# Antibody Fv variants against a glycerol dehydratase reactivase subunit

The target is a glycerol dehydratase reactivase beta/small subunit family protein from Vallitalea.

Target sequence: MEHRRPEIHVCYSRQNKEYVKDILAGIEEEGLFSYSYETKDCDAITSAYEASESSLLGVGISVVNSHIVLHVSNLKVGEPLLKIDIADRSSFRVFGNNAARYVKGMPFKL

Starting Fv, with heavy (HC) and light (LC) chains each numbered sequentially: VH: QITLKESGPTLVKPTQTLTLTCTVSGFSLTDYLVHWIRQPPGKALEWLGVIDIYGLTSYNAAFMSRLTITKDNSKNQVVLTMNNMDPVDTATYYCARTDRDDGNLDYWGQGTLVTVSS VL: DIQMTQSPSSLSASVGDRVTITCKASQDIYYYLAWYQQKPGKAPKLLIYDTSNRYTGVPDRFSGSGYGTDFTFTISSLQPEDIATYFCQQSDDLSLTFGQGTKLEIK

Backbone model:
């Protein structure tokens, strides 16, 4: 029997590993746990959806290619909750905050 | 039978906008990514960009201010738009596909030579 | 960007010869490397993916090896129809980059 804990799952392409820590810090600031793992998947939206399905919290983030995507397991695959461009480095912390705020039912930061 | 075919103008004047259409058959744009790659005469292949299954794009940084890739899944078409063409952009332009799980370009179009000159 | 450096840039060999082409990546790309054949006037054709796997329909004389930054493509016994330019390509980063090519000619 596998023992799982409630974490937001964050998958990333190998080249994007350096960008993940600000997102994880954003989640932690809001008081939730996260789990990150590397993916070879080339599709940012599908990757985020699959991360959400593996999460007990039903929330996944992908950091794939030039995109960062927040997805939720109860949405349609093609309709992610949020996305930003990886060039928006100043937004990464807030993106993590907003993933956690979704779980908590709190309004997003702008 | 899996095919990709590039179509569009073969001669473009400097500063004009190039529009190329890749028409695909034998597979769905909802299952595969499509890349644009060019090859200047006698030179190496240059990756221009990709459009993924859900229509998100990634571009080569050297070209990203001039590139737009779009697609229409129902028409089996992927469109490259490249602004402000210059003679150095003279090349054969290819579209090619990858699976979502790898970067291996298993099927390519025949390519179309685009010449940029006055 | 990951730079791919290929050598030699051109090569002449006789039918039946063993041909070796090398490709060097500017950083660790693990095994995410492919080899392509491009005949004059034609699009590239995938031969080898993930360093060493032959694509469907590719003859046994084509092989690849390597890991990390140093990769080798081999034709074990050169045939007349193998006249082409051969390219390596990394896919560790989806911003794909290619070697400059090796033009192979038959003596």
């Amino acid at each position: 029997m596998e023992h799982r804990r409630p974490e937001i799952h964050v998958c990333y392409s190998r080249q994007n590993k350096e960008y993940v820590k600000d997102i994880l810090a954003g989640i932690e600031e809001e008081g939730l746990f996260s789990y990150s793992y590397e993916t070879k998947d080339c599709d940012a939206i599908t990757s985020a959806y699959e991360a959400s399905e593996s999460s007990l919290l039903g929330v996944g983030i992908s950091v794939v290619n030039s995109h960062i995507v927040l997805h939720v397991s109860n949405l349609k695959v093609g309709e992610p909750l949020l996305k930003i461009d990886i060039a928006d480095r100043s937004s990464f912390r807030v993106f993590g905050n907003n993933a956690a705020r979704y779980v908590k039912g709190m309004p997003f930061k702008l | 039978q899996i095919t990709l075919k590039e179509s569009g103008p073969t001669l473009v004047k400097p500063t004009q906008t190039l529009t190329l259409t890749c028409t695909v058959s034998g597979f769905s744009l909802t299952d595969y990514l499509v890349h644009w790659i060019r090859q200047p005469p006698g030179k190496a292949l240059e990756w221009l960009g990709v459009i993924d299954i859900y229509g998100l794009t990634s571009y080569n940084a050297a070209f990203m201010s001039r590139l737009t890739i779009t697609k229409d899944n129902s028409k089996n078409q992927v469109v490259l738009t490249m602004n402000n063409m210059d003679p150095v952009d003279t090349a054969t332009y290819y579209c090619a596909r990858t699976d979502r799980d790898d970067g291996n370009l298993d099927y390519w179009g025949q390519g179309t030579l685009v010449t940029v000159s006055s | 960007d990951i730079q791919m450096t290929q050598s030699p840039s051109s090569l002449s060999a006789s039918v039946g010869d063993r041909v070796t082409i090398t490709c060097k990546a500017s950083q660790d790309i693990y095994y995410y490397l492919a080899w392509y054949q491009q005949k004059p006037g034609k699009a590239p054709k995938l031969l080898i993916y993930d360093t060493s796997n032959r694509y469907t329909g590719v003859p046994d004389r084509f092989s690849g090896s390597g890991y990390g930054t140093d990769f080798t493509f081999t034709i074990s016994s050169l045939q007349p129809e193998d006249i082409a330019t051969y390219f390596c390509q990394q896919s560790d980063d989806l911003s794909l980059t290619f070697g400059q090519g090796t033009k192979l000619e038959i003596k």

All structures and outcomes here are computational predictions, and none has been confirmed by experiment.

Variant 1. HC R100→S + LC S91→K is predicted to be neutral for binding, and the starting design stays. In CDR-H3, serine keeps the backbone hydrogen bond to target C42 but gives up arginine's salt bridges to target D41 and E50 and its packing against D41 and T46. In CDR-L3, LC K91 loses a backbone hydrogen bond to target K40. New packing of HC I53 and Y54 against target D43 may offset these losses.

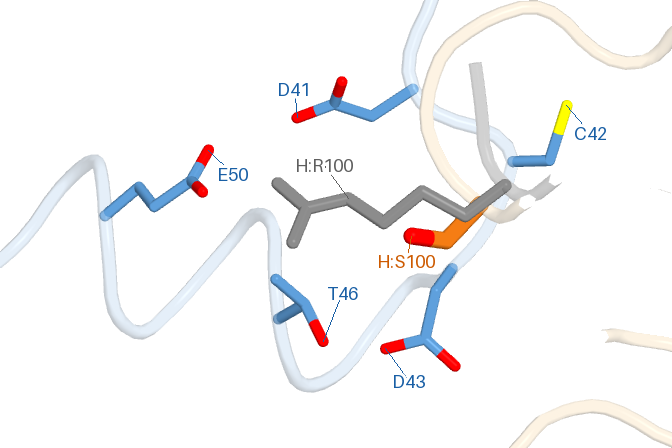
HC R100→S near target D41, C42, T46 and E50, with the old side chain gray, the new one orange and target residues blue. Dashes in these pictures mark polar contacts in a single prediction; only those that persist from model to model count as bonds in the text.

Variant 2. Status of HC S58→I: predicted affinity is greatly diminished versus the starting design. This CDR-H2 serine hydrogen-bonds to S66 in a target loop, and with isoleucine the complex cannot be modelled reliably. A branched hydrocarbon cannot replace the hydroxyl and may crowd the site.

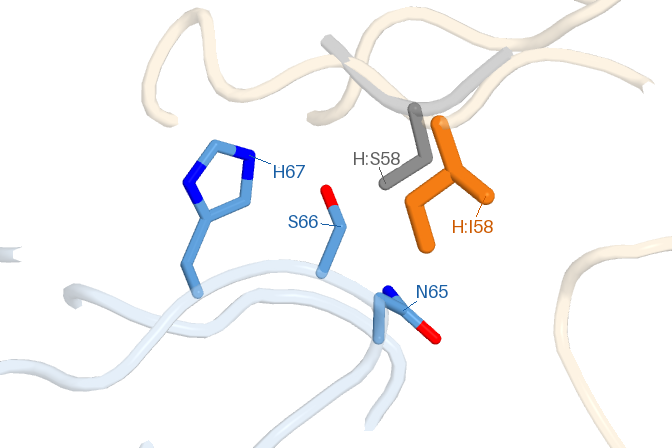
HC S58→I overlaid on the earlier pose, beside target N65, S66 and H67.

Variant 3. HC D52→H, when placed in the starting design, shifts predicted binding very unfavorably. HC D52 in CDR-H2 lies close to target D43, so removing its negative charge might seem helpful. Yet the variant has no dependable binding geometry, a result the original contacts do not explain.

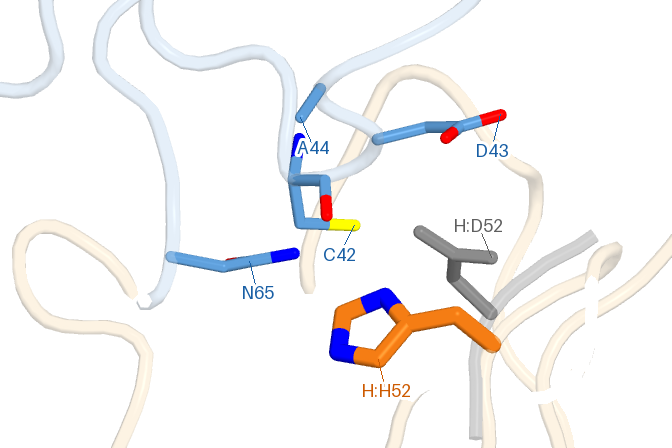
HC D52→H beside target C42, D43, A44 and N65.

Variant 4. As a variant of the starting design, HC S58→N + LC D28→S is a much weaker predicted binder. The original residues hydrogen-bond to target S66 and, through a backbone contact from CDR-L1, to target R14. The new contacts are uncertain. Asparagine is polar but may be too large for HC 58, although its effect is not isolated.

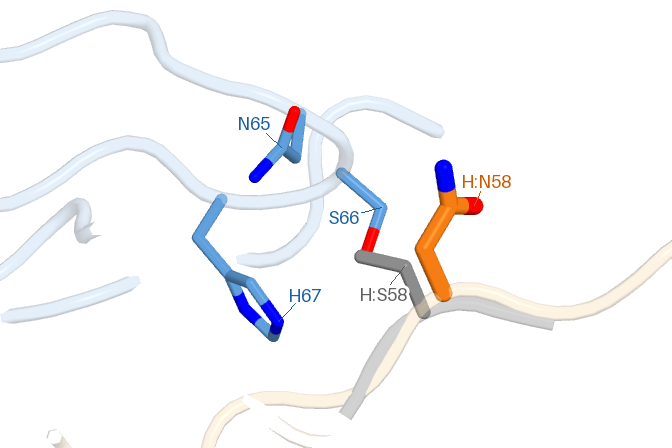
HC S58→N overlaid on the earlier pose, near target N65, S66 and H67.

Variant 5. With HC S58→D, computed binding comes out far weaker than for the starting design, and no trustworthy pose emerges. Aspartate can accept hydrogen bonds, but it adds charge and bulk. The contact with target S66 seems to need something more specific than polarity, probably serine's small hydroxyl side chain.

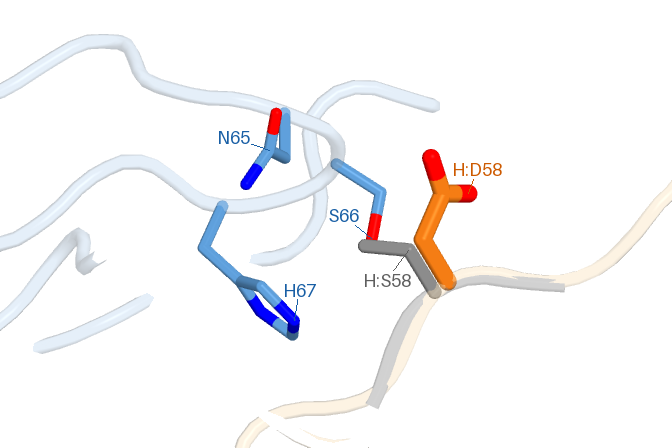
HC S58→D overlaid on the earlier pose, with target N65, S66 and H67.

Variant 6. Here HC L56→W is examined. Predicted binding is sharply diminished by it. The CDR-H2 leucine nestles against I45 on a target helix and H67 and K83 on target strands. With tryptophan, the antibody's placement becomes uncertain, suggesting that this patch has no room for an indole.

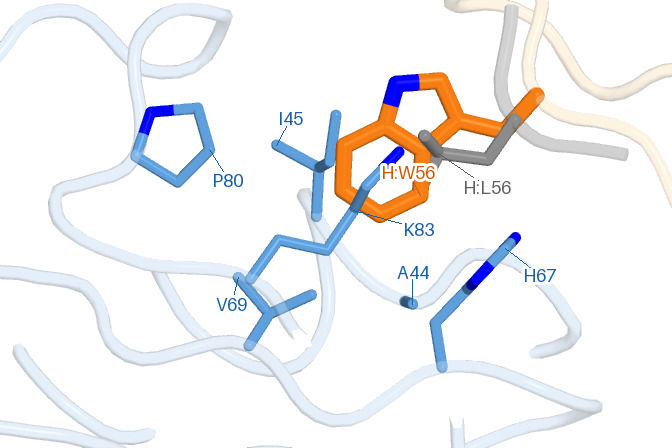
HC L56→W among target I45, H67, V69 and K83.

Variant 7. LC D93→T + LC L94→F is favorable for predicted binding and becomes the best design so far. In CDR-L3, threonine rests against target Q15 as aspartate did. Phenylalanine exchanges leucine's contacts with target C42 and N65 for N65 and S66, while HC I53 gains packing against target D43. The flat ring may cover the target loop better, but this pair alone cannot assign the credit.

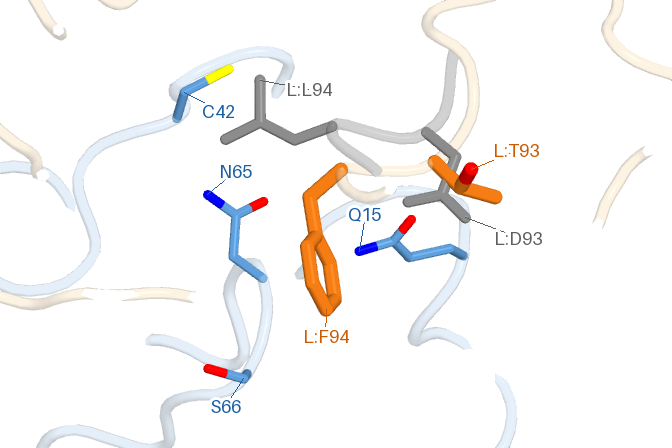
LC D93→T + LC L94→F with target Q15, C42, N65 and S66.

Variant 8. Status of LC Y30→F: predicted affinity is about that of the best design so far, and the mutation is not carried forward. Either ring at this CDR-L1 position lies against target R14, so the tyrosine hydroxyl appears to add little.

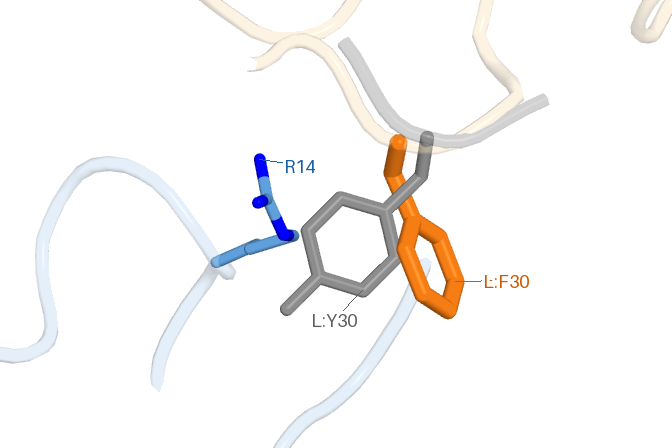
LC Y30→F beside target R14.

Variant 9. LC T93→D, when placed in the best design so far, favorably shifts modelled binding and is kept. Both residues touch target Q15, so the contacts do not explain the gain, though a negative charge may suit the neighborhood of target R14. The design now differs from the start only by LC L94→F, which identifies phenylalanine as the helpful mutation in variant 7.

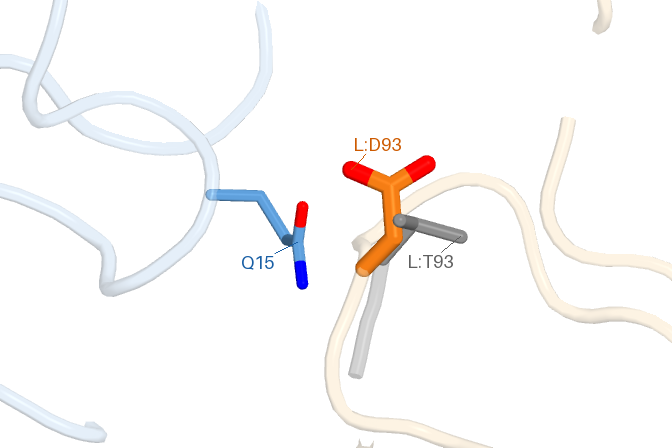
LC T93→D beside target Q15.

Variant 10. As a variant of the best design so far, HC L33→F + HC R100→A is expected to be a far weaker binder. HC L33 in CDR-H1 sits against target C42, while HC R100 forms salt bridges to target D41 and E50. The new complex is too uncertain to read. Crowding by the ring, loss of the charge pairs, or both could be responsible.

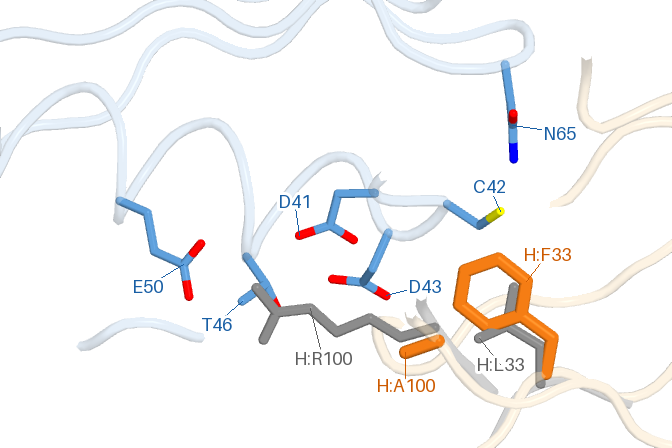
HC L33→F + HC R100→A overlaid on the earlier pose, near target D41, C42, T46 and E50.

Variant 11. With HC Y54→F + HC S58→R, predicted binding comes out much weaker than for the best design so far, with no reliable placement. Phenylalanine could in principle preserve the CDR-H2 tyrosine's packing against target I45, V77 and G78. Replacing the serine that bonds to target S66 is the likelier cause, given the single mutations at HC 58.

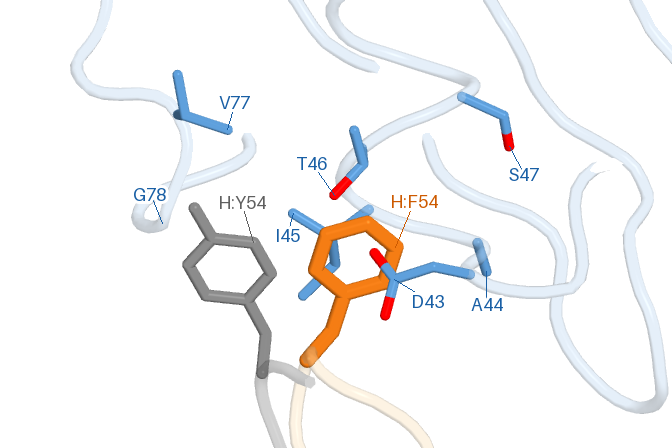
HC Y54→F overlaid on the earlier pose, near target I45, V77 and G78.

Variant 12. Here LC D93→S + LC F94→P is examined. Modelled binding is greatly diminished by the pair. Serine still meets target Q15, but proline reaches only target N65, losing the ring's contact with S66. Proline may also constrain CDR-L3, and losing the charge at LC 93 may add to the cost.

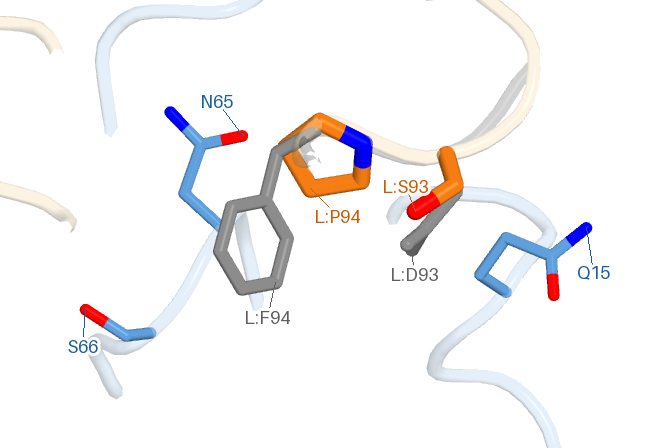
LC D93→S + LC F94→P with target Q15, N65 and S66.

Variant 13. HC D52→Y is strongly unfavorable for predicted binding. In the best design so far, this aspartate presses against target D43 despite their shared charge, whereas tyrosine yields no credible pose. Together with the histidine result, this suggests a space too tight for a ring.

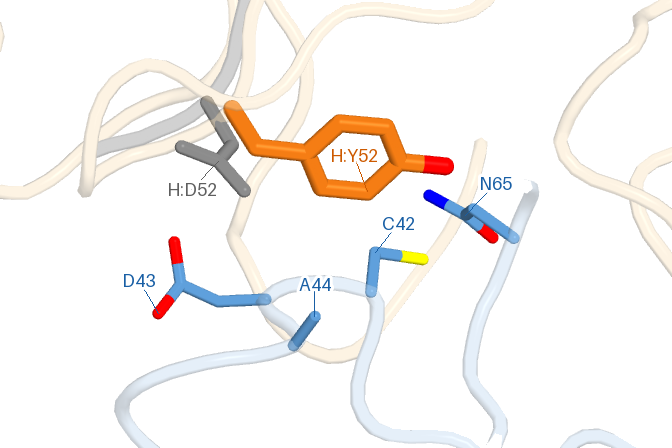
HC D52→Y overlaid on the earlier pose, beside target C42, D43, A44 and N65.

Variant 14. Status of LC D92→N: computed affinity falls far below that of the best design so far. The CDR-L3 aspartate lies against target R14 and Q15, with a salt bridge to the first and a hydrogen bond to the second. Asparagine makes only a hydrogen bond to R14. LC D28 also loses its bonds to target R14, and LC Q27 its bond to target Q15, although LC Y32 gains contact with R14. Since the two side chains are similar in size, charge probably holds this network together.

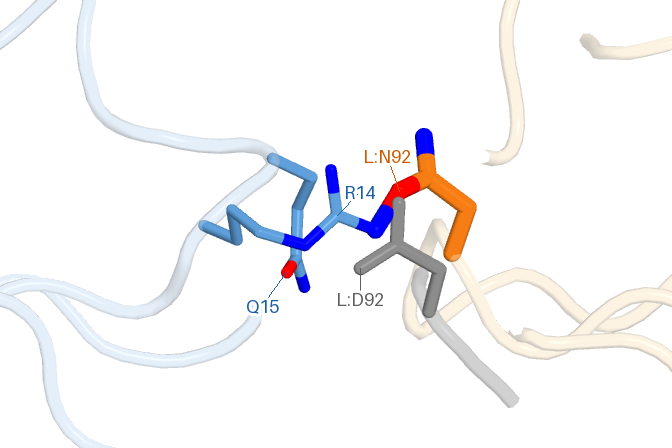
LC D92→N beside target R14 and Q15.

Variant 15. HC S58→L + LC F94→Y, when placed in the best design so far, shifts predicted binding sharply for the worse. Both original residues contact target S66, and the variant cannot be positioned with confidence. Losing the serine could account for this, so tyrosine at LC 94 cannot be judged separately.

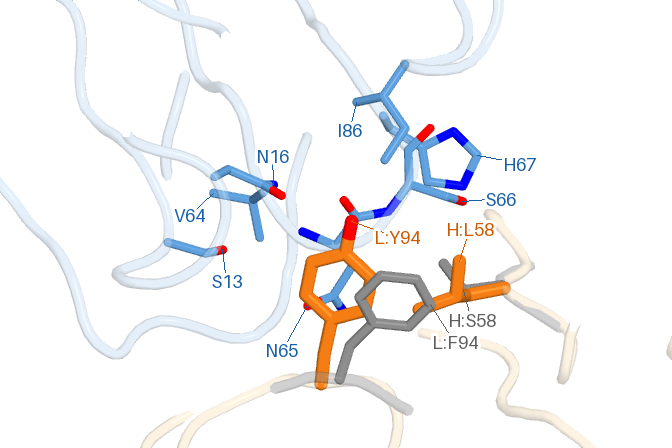
HC S58→L + LC F94→Y overlaid on the earlier pose, near target N65, S66, H67 and I86.

Variant 16. As a variant of the best design so far, HC D99→T + HC D101→W is a stronger predicted binder, and both CDR-H3 mutations are carried forward. HC 99 makes no consistent target contact before or after. At HC 101, an aspartate close to target D41 gives way to a tryptophan that packs against it. Less repulsion and more contact surface plausibly explain the gain, though an indirect effect of threonine remains possible.

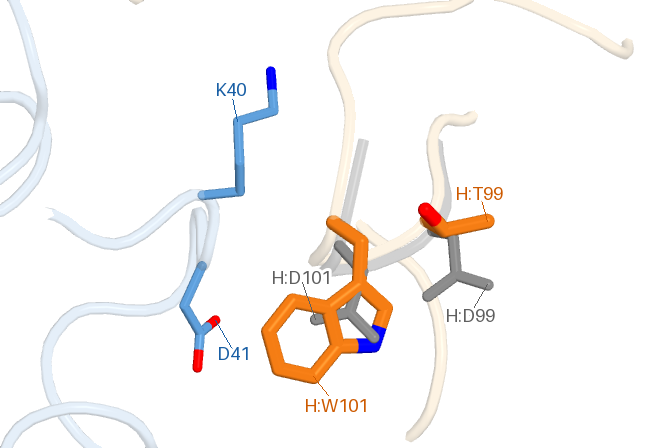
HC D99→T + HC D101→W with target K40 and D41.

Variant 17. With HC R100→N + HC W101→Y, predicted binding comes out far weaker than for the best design so far. Asparagine retains the backbone bond to target C42 but loses arginine's packing and both salt bridges, and tyrosine only grazes target K40, D41 and C42. HC D52 and I53 each lose a contact with target D43 as well. The hold on this whole loop seems to loosen, but neither mutation is isolated.

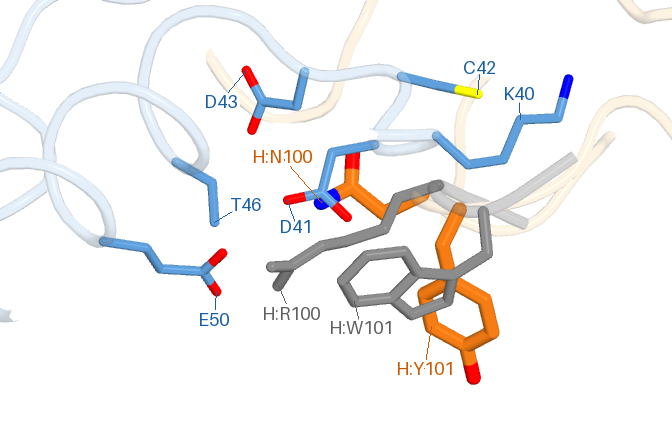
HC R100→N + HC W101→Y near target K40, D41, C42, D43 and E50.

The best design overall is variant 16, which carries HC D99→T + HC D101→W + LC L94→F and is predicted to bind far better than the start.

Final sequence: VH: QITLKESGPTLVKPTQTLTLTCTVSGFSLTDYLVHWIRQPPGKALEWLGVIDIYGLTSYNAAFMSRLTITKDNSKNQVVLTMNNMDPVDTATYYCARTTRWDGNLDYWGQGTLVTVSS VL: DIQMTQSPSSLSASVGDRVTITCKASQDIYYYLAWYQQKPGKAPKLLIYDTSNRYTGVPDRFSGSGYGTDFTFTISSLQPEDIATYFCQQSDDFSLTFGQGTKLEIK

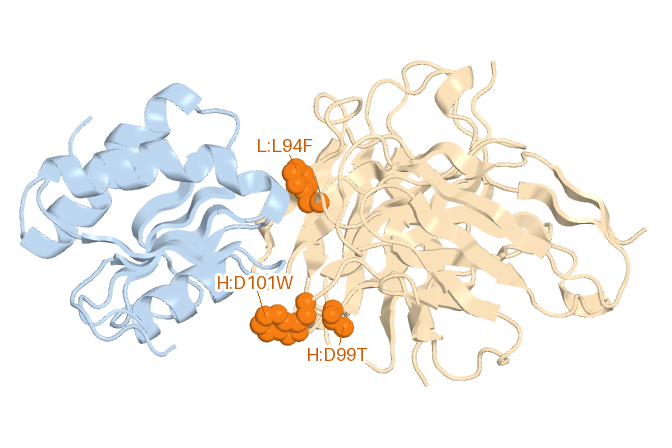
The final complex, with the target pale blue, the binder pale orange and the side chains that differ from the start as orange spheres.

Around target D41 and E50, the predictions favor a less acidic CDR-H3, with tryptophan at HC 101 accompanied by threonine at HC 99. HC R100 supplies the salt bridges here, though one paired variant loses them at no net cost. At target R14 and Q15 the charge preference reverses, favoring aspartate at LC 92 and LC 93, with either tyrosine or phenylalanine at LC 30. At target N65 and S66, the favored partners are phenylalanine at LC 94 and the small serine at HC 58. HC L33, Y54 and L56 provide the surrounding hydrophobic packing.

The predictions argue against enlarging HC S58, placing a ring at HC 52 or tryptophan at HC 56, and neutralizing LC D92. Like charges across this interface need judging one site at a time: an aromatic replacement for aspartate is part of a predicted gain at HC 101, while both of those tried at HC 52 bring large predicted losses.